Side-chain substitutions in a minibinder against a Corynebacterium BFN domain-containing protein

The target is a BFN domain-containing protein from Corynebacterium, possibly a single domain of it. Its binding site combines strands bearing aromatic side chains with helices that offer hydrophobic surface and several acidic residues.

Target sequence: MAFHVVEYLQVSVFPESHSCLVFRWNEKKRILPIWISPVDAIAQQRREAEIPPRRPRFEDLFLSVSSMGEIGFKELRITSFYEGEFIAALITESDFEIDCRPSDGIAIAHSLDLPILVDEEVLMQASVYVSEADMRQWFGLDFGEDITETGWEASASGDAAADADFSALMESMGVRESDLLGKKSDTDTEKDGGL

Starting binder, 93 residues in three helices: SAVANIAQLLRLVQRFAAEHLQELPEYARRLGLFLARQLIEEIQAAAARIQARHEREQAQGGPDPALQEESRREIQRLLDEFRRLFRFYRRNQ

Predicted structure:
Amino acid sequence: MAFHVVEYLQVSVFPESHSCLVFRWNEKKRILPIWISPVDAIAQQRREAEIPPRRPRFEDLFLSVSSMGEIGFKELRITSFYEGEFIAALITESDFEIDCRPSDGIAIAHSLDLPILVDEEVLMQASVYVSEADMRQWFGLDFGEDITETGWEASASGDAAADADFSALMESMGVRESDLLGKKSDTDTEKDGGL
Amino acid sequence: SAVANIAQLLRLVQRFAAEHLQELPEYARRLGLFLARQLIEEIQAAAARIQARHEREQAQGGPDPALQEESRREIQRLLDEFRRLFRFYRRNQ
């Protein structure tokens, strides 16, 4: 049972109200997407945009009560992945574990600037490689070059090899890219063949 | 035609998801299949728009190069999205 520190990047919202928390596994160029409800995603977007609430949020109440009780927190852990759900816990300074949803835990961790750790088996089960260009395209993340350890993964030669493989895949399915775009290709022959 | 081309693109993406994305390890498969579903929905919405442009051409008596170019540009964008999904697959297989 090993936990690894991850970097919380942001909440990402996709079309049709699909949303996830995005974490980066610091030792790898992989992410852990944790899918959450649209309501929780909107709340998290507002926290990240630093939009001041008009009335106390749940985390404001939680932190007020924990402060009154002199309860400190040291980290958020993502402890397990079970039947499609991620289980999280807030760890107190006295090592007490408070079970929570990842979306609630992130609200508290964001407010307190807590480190976030993920169980190694959860990372092995649920993390994925995503290029930085695709992070922008699909997750709406704006990676500064400061976020990447080794810089941009998509090289020109790597893209060319992948593009060739894509064309080969399509041809194996009976289709050329030019055919889908309706480009003229059947009139290149000269009509001056003589008599 | 653009109507036939967008329908063919839809079949390619559906076949790719069924034949290749399903084979990804679970840690990548869930995201890959979600992205494929999103792309399929975008293609279906574009197909409806392309069909409507085709019907406008028929109503006005023939091909309209501006409408055909709009449809071609939509197919180009969606093909580029499919290429991006394929790159994701390659990096996570």

All structures and binding outcomes here come from computation, and none has been measured. Each mutant is made from and compared with the template, the best design so far, which at first is the starting binder.

1. What happens on changing binder tyrosine 27 to leucine and glutamate 81 to threonine? The mutant ranks about level with the template and is not kept. On helix 2, Tyr27 lies against target Arg30 and the stretch from Gln125 to Val128, while leucine keeps target Ala126 and meets Phe81 and Phe86, perhaps an even trade. On helix 3, threonine gives up a hydrogen bond to target Gln137.

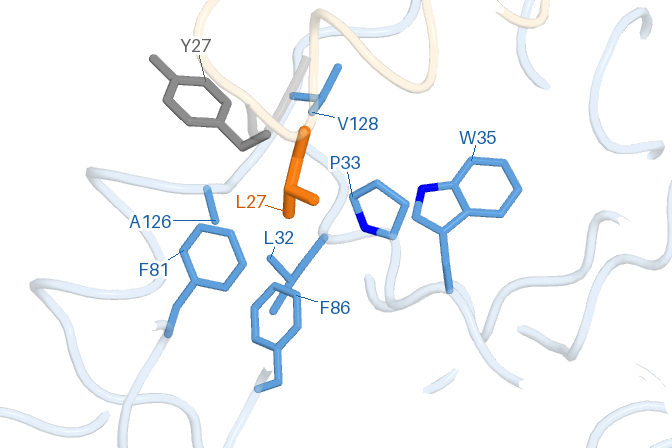
Tyrosine 27 to leucine, with the old binder laid onto the new pose, the old side chain gray, the new one orange, and target residues including Phe81, Phe86 and Ala126 blue. Only one of the repeated predictions is pictured each time, with dashes for its possible hydrogen bonds; the text follows the consensus of the predictions, so the two can differ.

2. How does phenylalanine 34 to alanine fare? It ranks far higher and becomes the template. The helix 2 ring touches target Phe14, His18 and Trp35, whereas alanine reaches only Phe14. However, binder Leu31 now meets target Phe14, and binder Arg37 and Gln38 meet target Pro15. The bulky ring may have been holding the helix away from these strands.

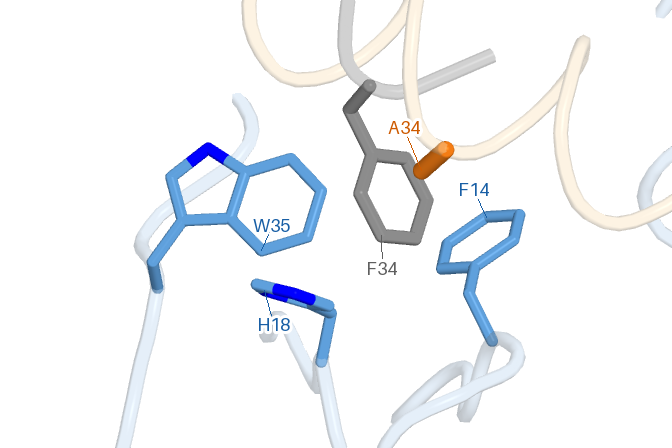
Phenylalanine 34 to alanine, beside target Phe14, His18 and Trp35.

3. What does leucine 85 to lysine do? This mutant is expected to be a far weaker binder, so the template stays. Leu85, on helix 3, only grazes target Trp138, and the lysine mutant cannot be placed reliably on the target. With no new contacts to read, one possible explanation is that a charge sits poorly where leucine supports hydrophobic packing.

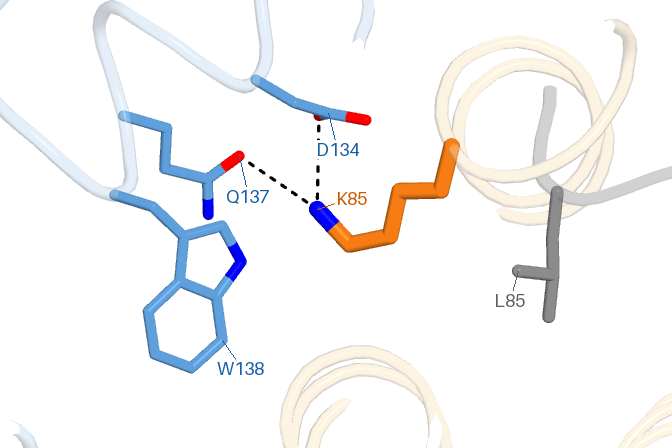
Leucine 85 to lysine, with target Asp134, Gln137 and Trp138.

4. And leucine 35 to tyrosine? It underperforms the template in silico by a wide margin and is dropped. Leu35, on helix 2, rests against target Trp138, while the mutant yields no dependable bound arrangement. A larger, rigid ring with a polar tip may not fit the space that leucine fills.

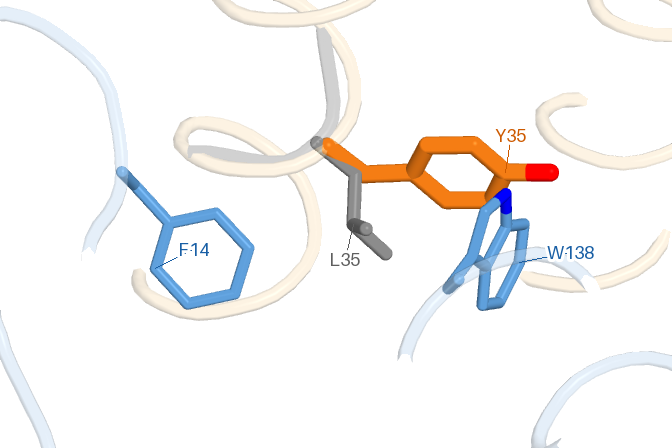
Leucine 35 to tyrosine, with the mutant laid onto the earlier design's pose beside target Phe14 and Trp138.

5. What follows from phenylalanine 86 to tyrosine together with arginine 87 to phenylalanine? The ranking hardly moves, and the template is retained. Either ring at position 86 of helix 3 lies against target Asp165, Phe166 and Leu169. Binder Phe87 stays beside target Ala162 and Asp163 but cannot form arginine's salt bridge with the latter. That bridge appears dispensable, at least in this pairing.

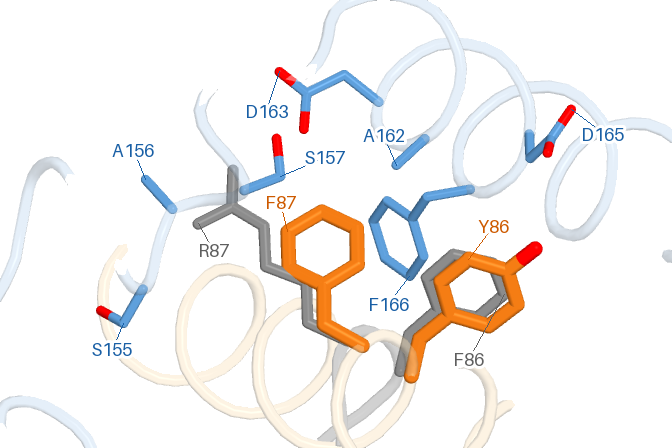
Phenylalanine 86 to tyrosine and arginine 87 to phenylalanine, near target Ala162, Asp163, Asp165 and Phe166.

6. How does arginine 91 to lysine compare? Predicted binding is about the same, leaving the template unchanged. Near the end of helix 3, both side chains lean on target Tyr129. Each has a long carbon stem and a positive tip, which probably lets one stand in for the other.

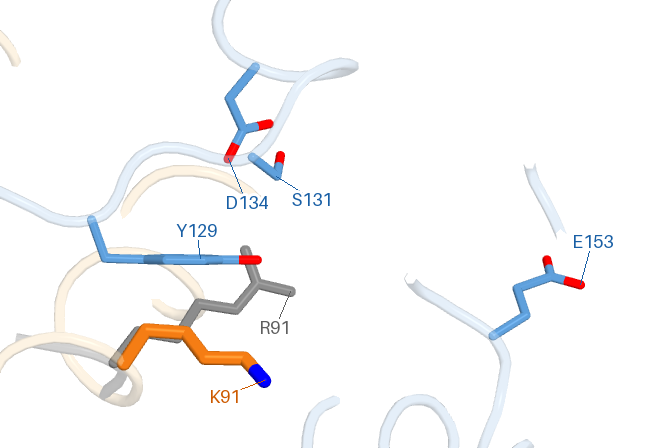
Arginine 91 to lysine, with target Tyr129, Ser131 and Asp134.

7. What is the effect of phenylalanine 82 to valine? The mutant roughly matches the template in silico and is not adopted. Though smaller, valine still reaches target Phe166 from helix 3. Elsewhere, binder Ala34 gains target Trp35, while the losses include binder Arg83's salt bridge to target Asp163. An aromatic ring seems unnecessary here.

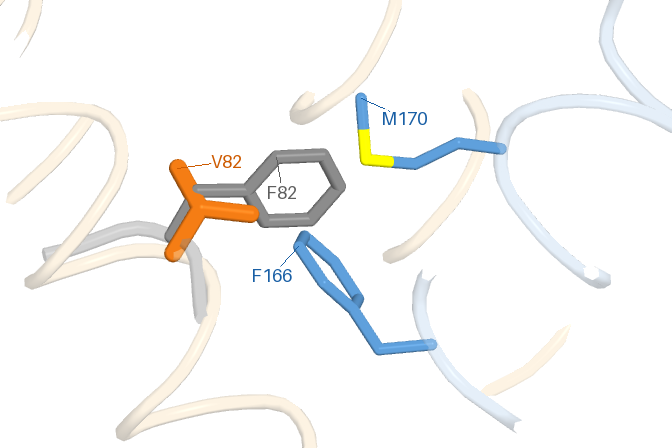
Phenylalanine 82 to valine, beside target Phe166 and Met170.

8. Where does glutamate 41 to lysine rank? It comes out about even, so the template stands. Both residues touch target Pro15 from helix 2, suggesting that this contact uses the carbon stem whatever the charge. Added contacts from binder Tyr27 and Ala34 bring no clear advantage.

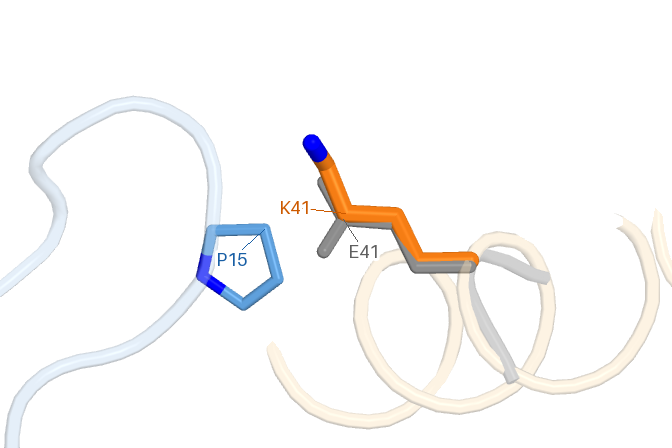
Glutamate 41 to lysine, next to target Pro15.

9. What about histidine 54 to asparagine? The mutant is expected to be neither a stronger nor a weaker binder and is set aside. Neither residue keeps a lasting contact with the target from this part of helix 2, which is consistent with the result.

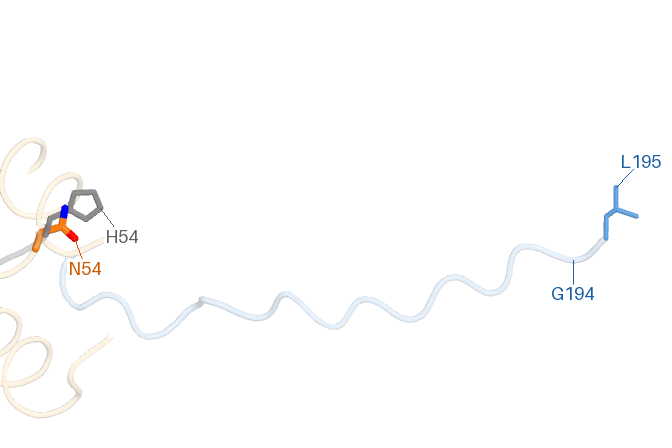
Histidine 54 to asparagine, with target Gly194 and Leu195.

10. What comes of leucine 12 to isoleucine combined with glutamine 38 to arginine? The pair outperforms the template in silico, and both substitutions are carried forward. On helix 1, isoleucine keeps target Met173 and Val175 and adds Met170, extending a hydrophobic contact. On helix 2, arginine keeps target Phe14 and Pro15, and its longer side chain donates a hydrogen bond to the backbone of target Trp138. Either could help, and this mutant does not separate them.

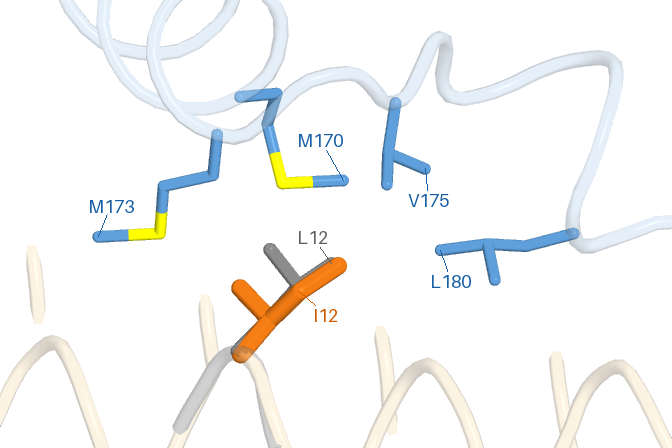
Leucine 12 to isoleucine, among target Met170, Met173, Val175 and Leu180.

11. How does the design respond to phenylalanine 82 to tyrosine? Its rank is essentially unchanged, and the template keeps phenylalanine. Both rings sit against target Phe166 and Met170, and the hydroxyl adds no hydrogen bond to the target. Together with the valine mutant, this suggests a position tolerant of different sizes.

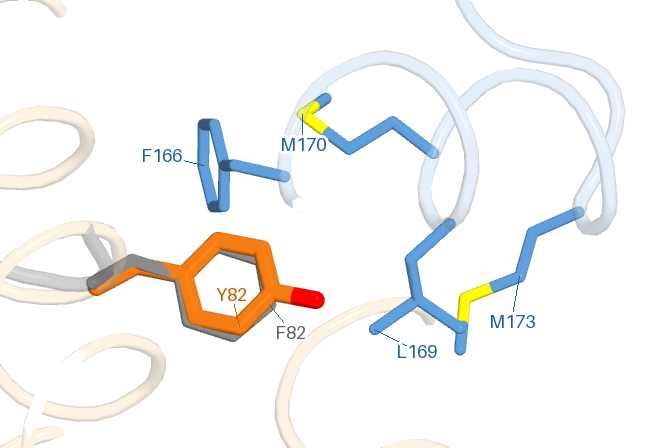
Phenylalanine 82 to tyrosine, with target Phe166, Leu169, Met170 and Met173.

12. What do phenylalanine 16 to tyrosine and arginine 30 to proline do together? The mutant ranks lower, and neither substitution is kept. On helix 1, Tyr16 retains target Leu169 and adds Met173, although binder His20 loses its contact with that leucine. Pro30 touches target Trp35 as arginine does. Proline lacks the backbone hydrogen-bond donor a helix uses and may strain helix 2, but neither substitution is tested alone.

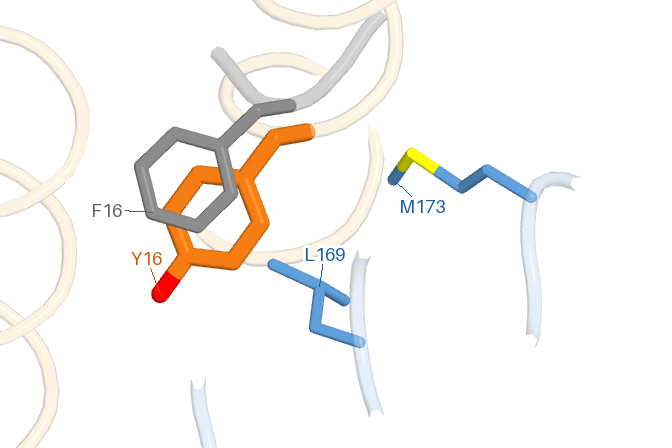
Phenylalanine 16 to tyrosine, beside target Leu169 and Met173.

13. How does glutamine 8 to leucine perform? It is on a par with the template in silico and does not replace it. Both side chains reach from helix 1 to target Val175 and Leu180. Leucine suits such hydrophobic partners, but glutamine's carbon stem may already cover them adequately.

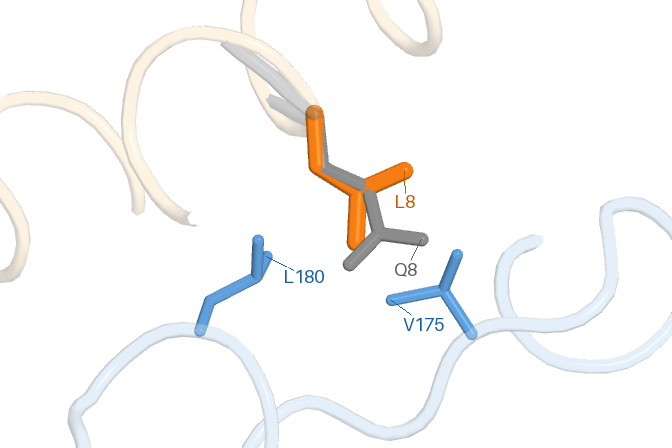
Glutamine 8 to leucine, near target Val175 and Leu180.

14. What results from isoleucine 75 to leucine plus glutamate 81 to aspartate? Expected binding stays much the same, as does the template's place in the lead. On helix 3, Ile75 rests on target Leu180, whereas leucine only brushes Leu180 and Leu181. The shorter Asp81 packs less against target Gln137 but keeps the hydrogen bond. Both substitutions preserve chemical character, which may be why they are tolerated.

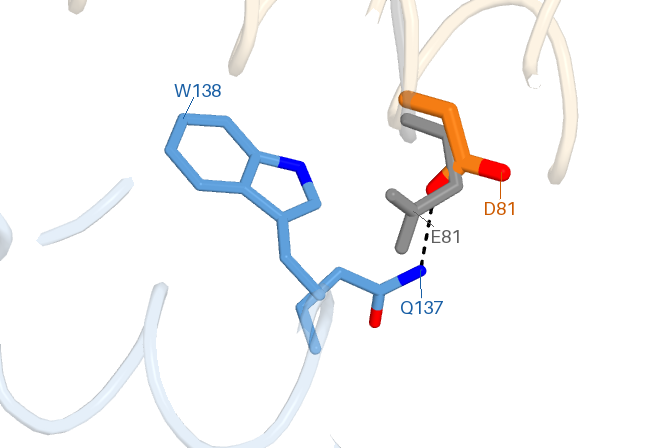
Glutamate 81 to aspartate, with target Gln137 and Trp138.

15. What happens with isoleucine 12 to alanine? The mutant ranks about the same, and isoleucine stays in the template. Ile12 touches target Met170, Met173 and Val175, while alanine only skims Met173. Binder Leu79 gains target Leu180, but the contacts do not readily explain why the loss is tolerated. The result hints that Arg38 matters more in mutant 10, without proving it.

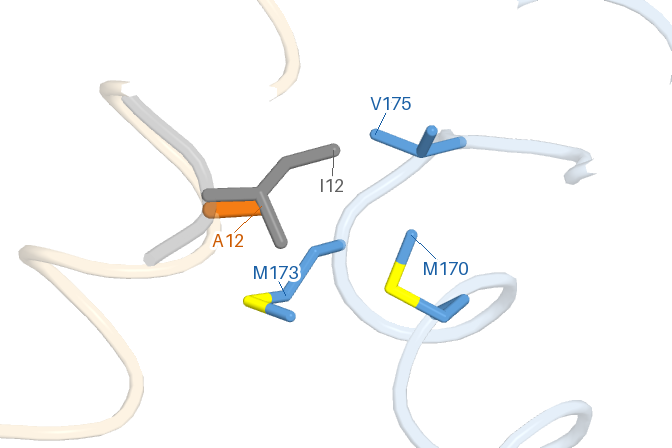
Isoleucine 12 to alanine, beside target Met170, Met173 and Val175.

16. How does tyrosine 27 to asparagine fare? It is expected to be a stronger binder and becomes the template. Tyrosine here contacts only target Ala126. Asparagine keeps that contact, adds target Phe86, and hydrogen-bonds to target Trp35 and the backbone of Pro33 and Ala126. Nearby, binder Glu26, Ala28 and Leu31 gain target Phe81, Val128 and Phe14, respectively. Its short amide plausibly satisfies polar groups that the leucine of mutant 1 cannot.

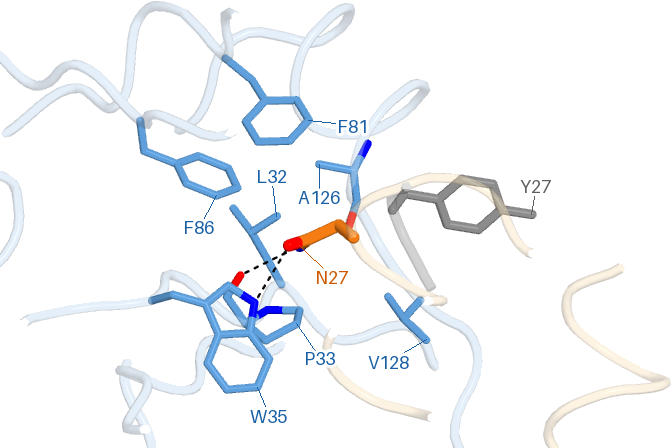
Tyrosine 27 to asparagine, among target Pro33, Trp35, Phe86 and Ala126.

Mutant 16 is the best design overall and ranks far higher than the start, with a confidently predicted interface. It carries leucine 12 to isoleucine, tyrosine 27 to asparagine, phenylalanine 34 to alanine and glutamine 38 to arginine.

Final sequence: SAVANIAQLLRIVQRFAAEHLQELPENARRLGLALARRLIEEIQAAAARIQARHEREQAQGGPDPALQEESRREIQRLLDEFRRLFRFYRRNQ

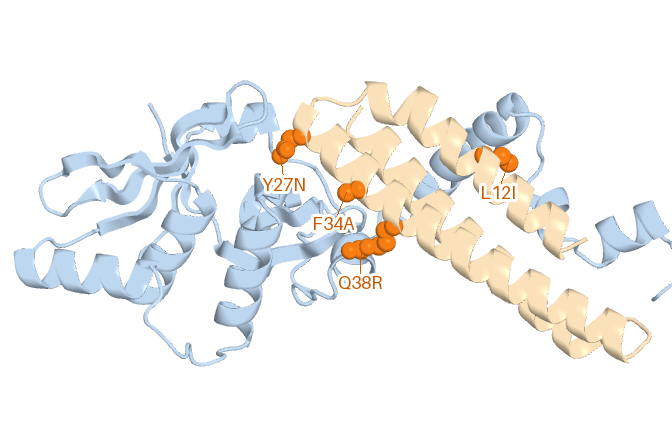
The whole final complex, with the target pale blue, the binder pale orange and the side chains that differ from the start as orange spheres.

What does this target want from a binder? The predictions favor a helix 2 that fits closely against target Phe14, Pro15 and Trp35. That means a small residue at binder position 34, a short hydrogen-bonding amide at 27, and leucine at 35 beside target Trp138. Arginine at 38, reaching the target backbone, is favored in combination with isoleucine at 12.

Along the target's helices, binder Ile12, Phe16, Leu79, Phe82 and Phe86 cover the hydrophobic surface from target Phe166 to Leu181. Binder arginines 83, 84, 87 and 90 pair with the target's acidic residues, though not every such contact is tested or appears essential. Binder positions 8, 12, 41, 54, 82 and 91 accept the alternatives tried. The predictions favor avoiding a bulky ring at 34, tyrosine at 35, lysine in place of Leu85, and the combination of tyrosine at 16 with proline at 30.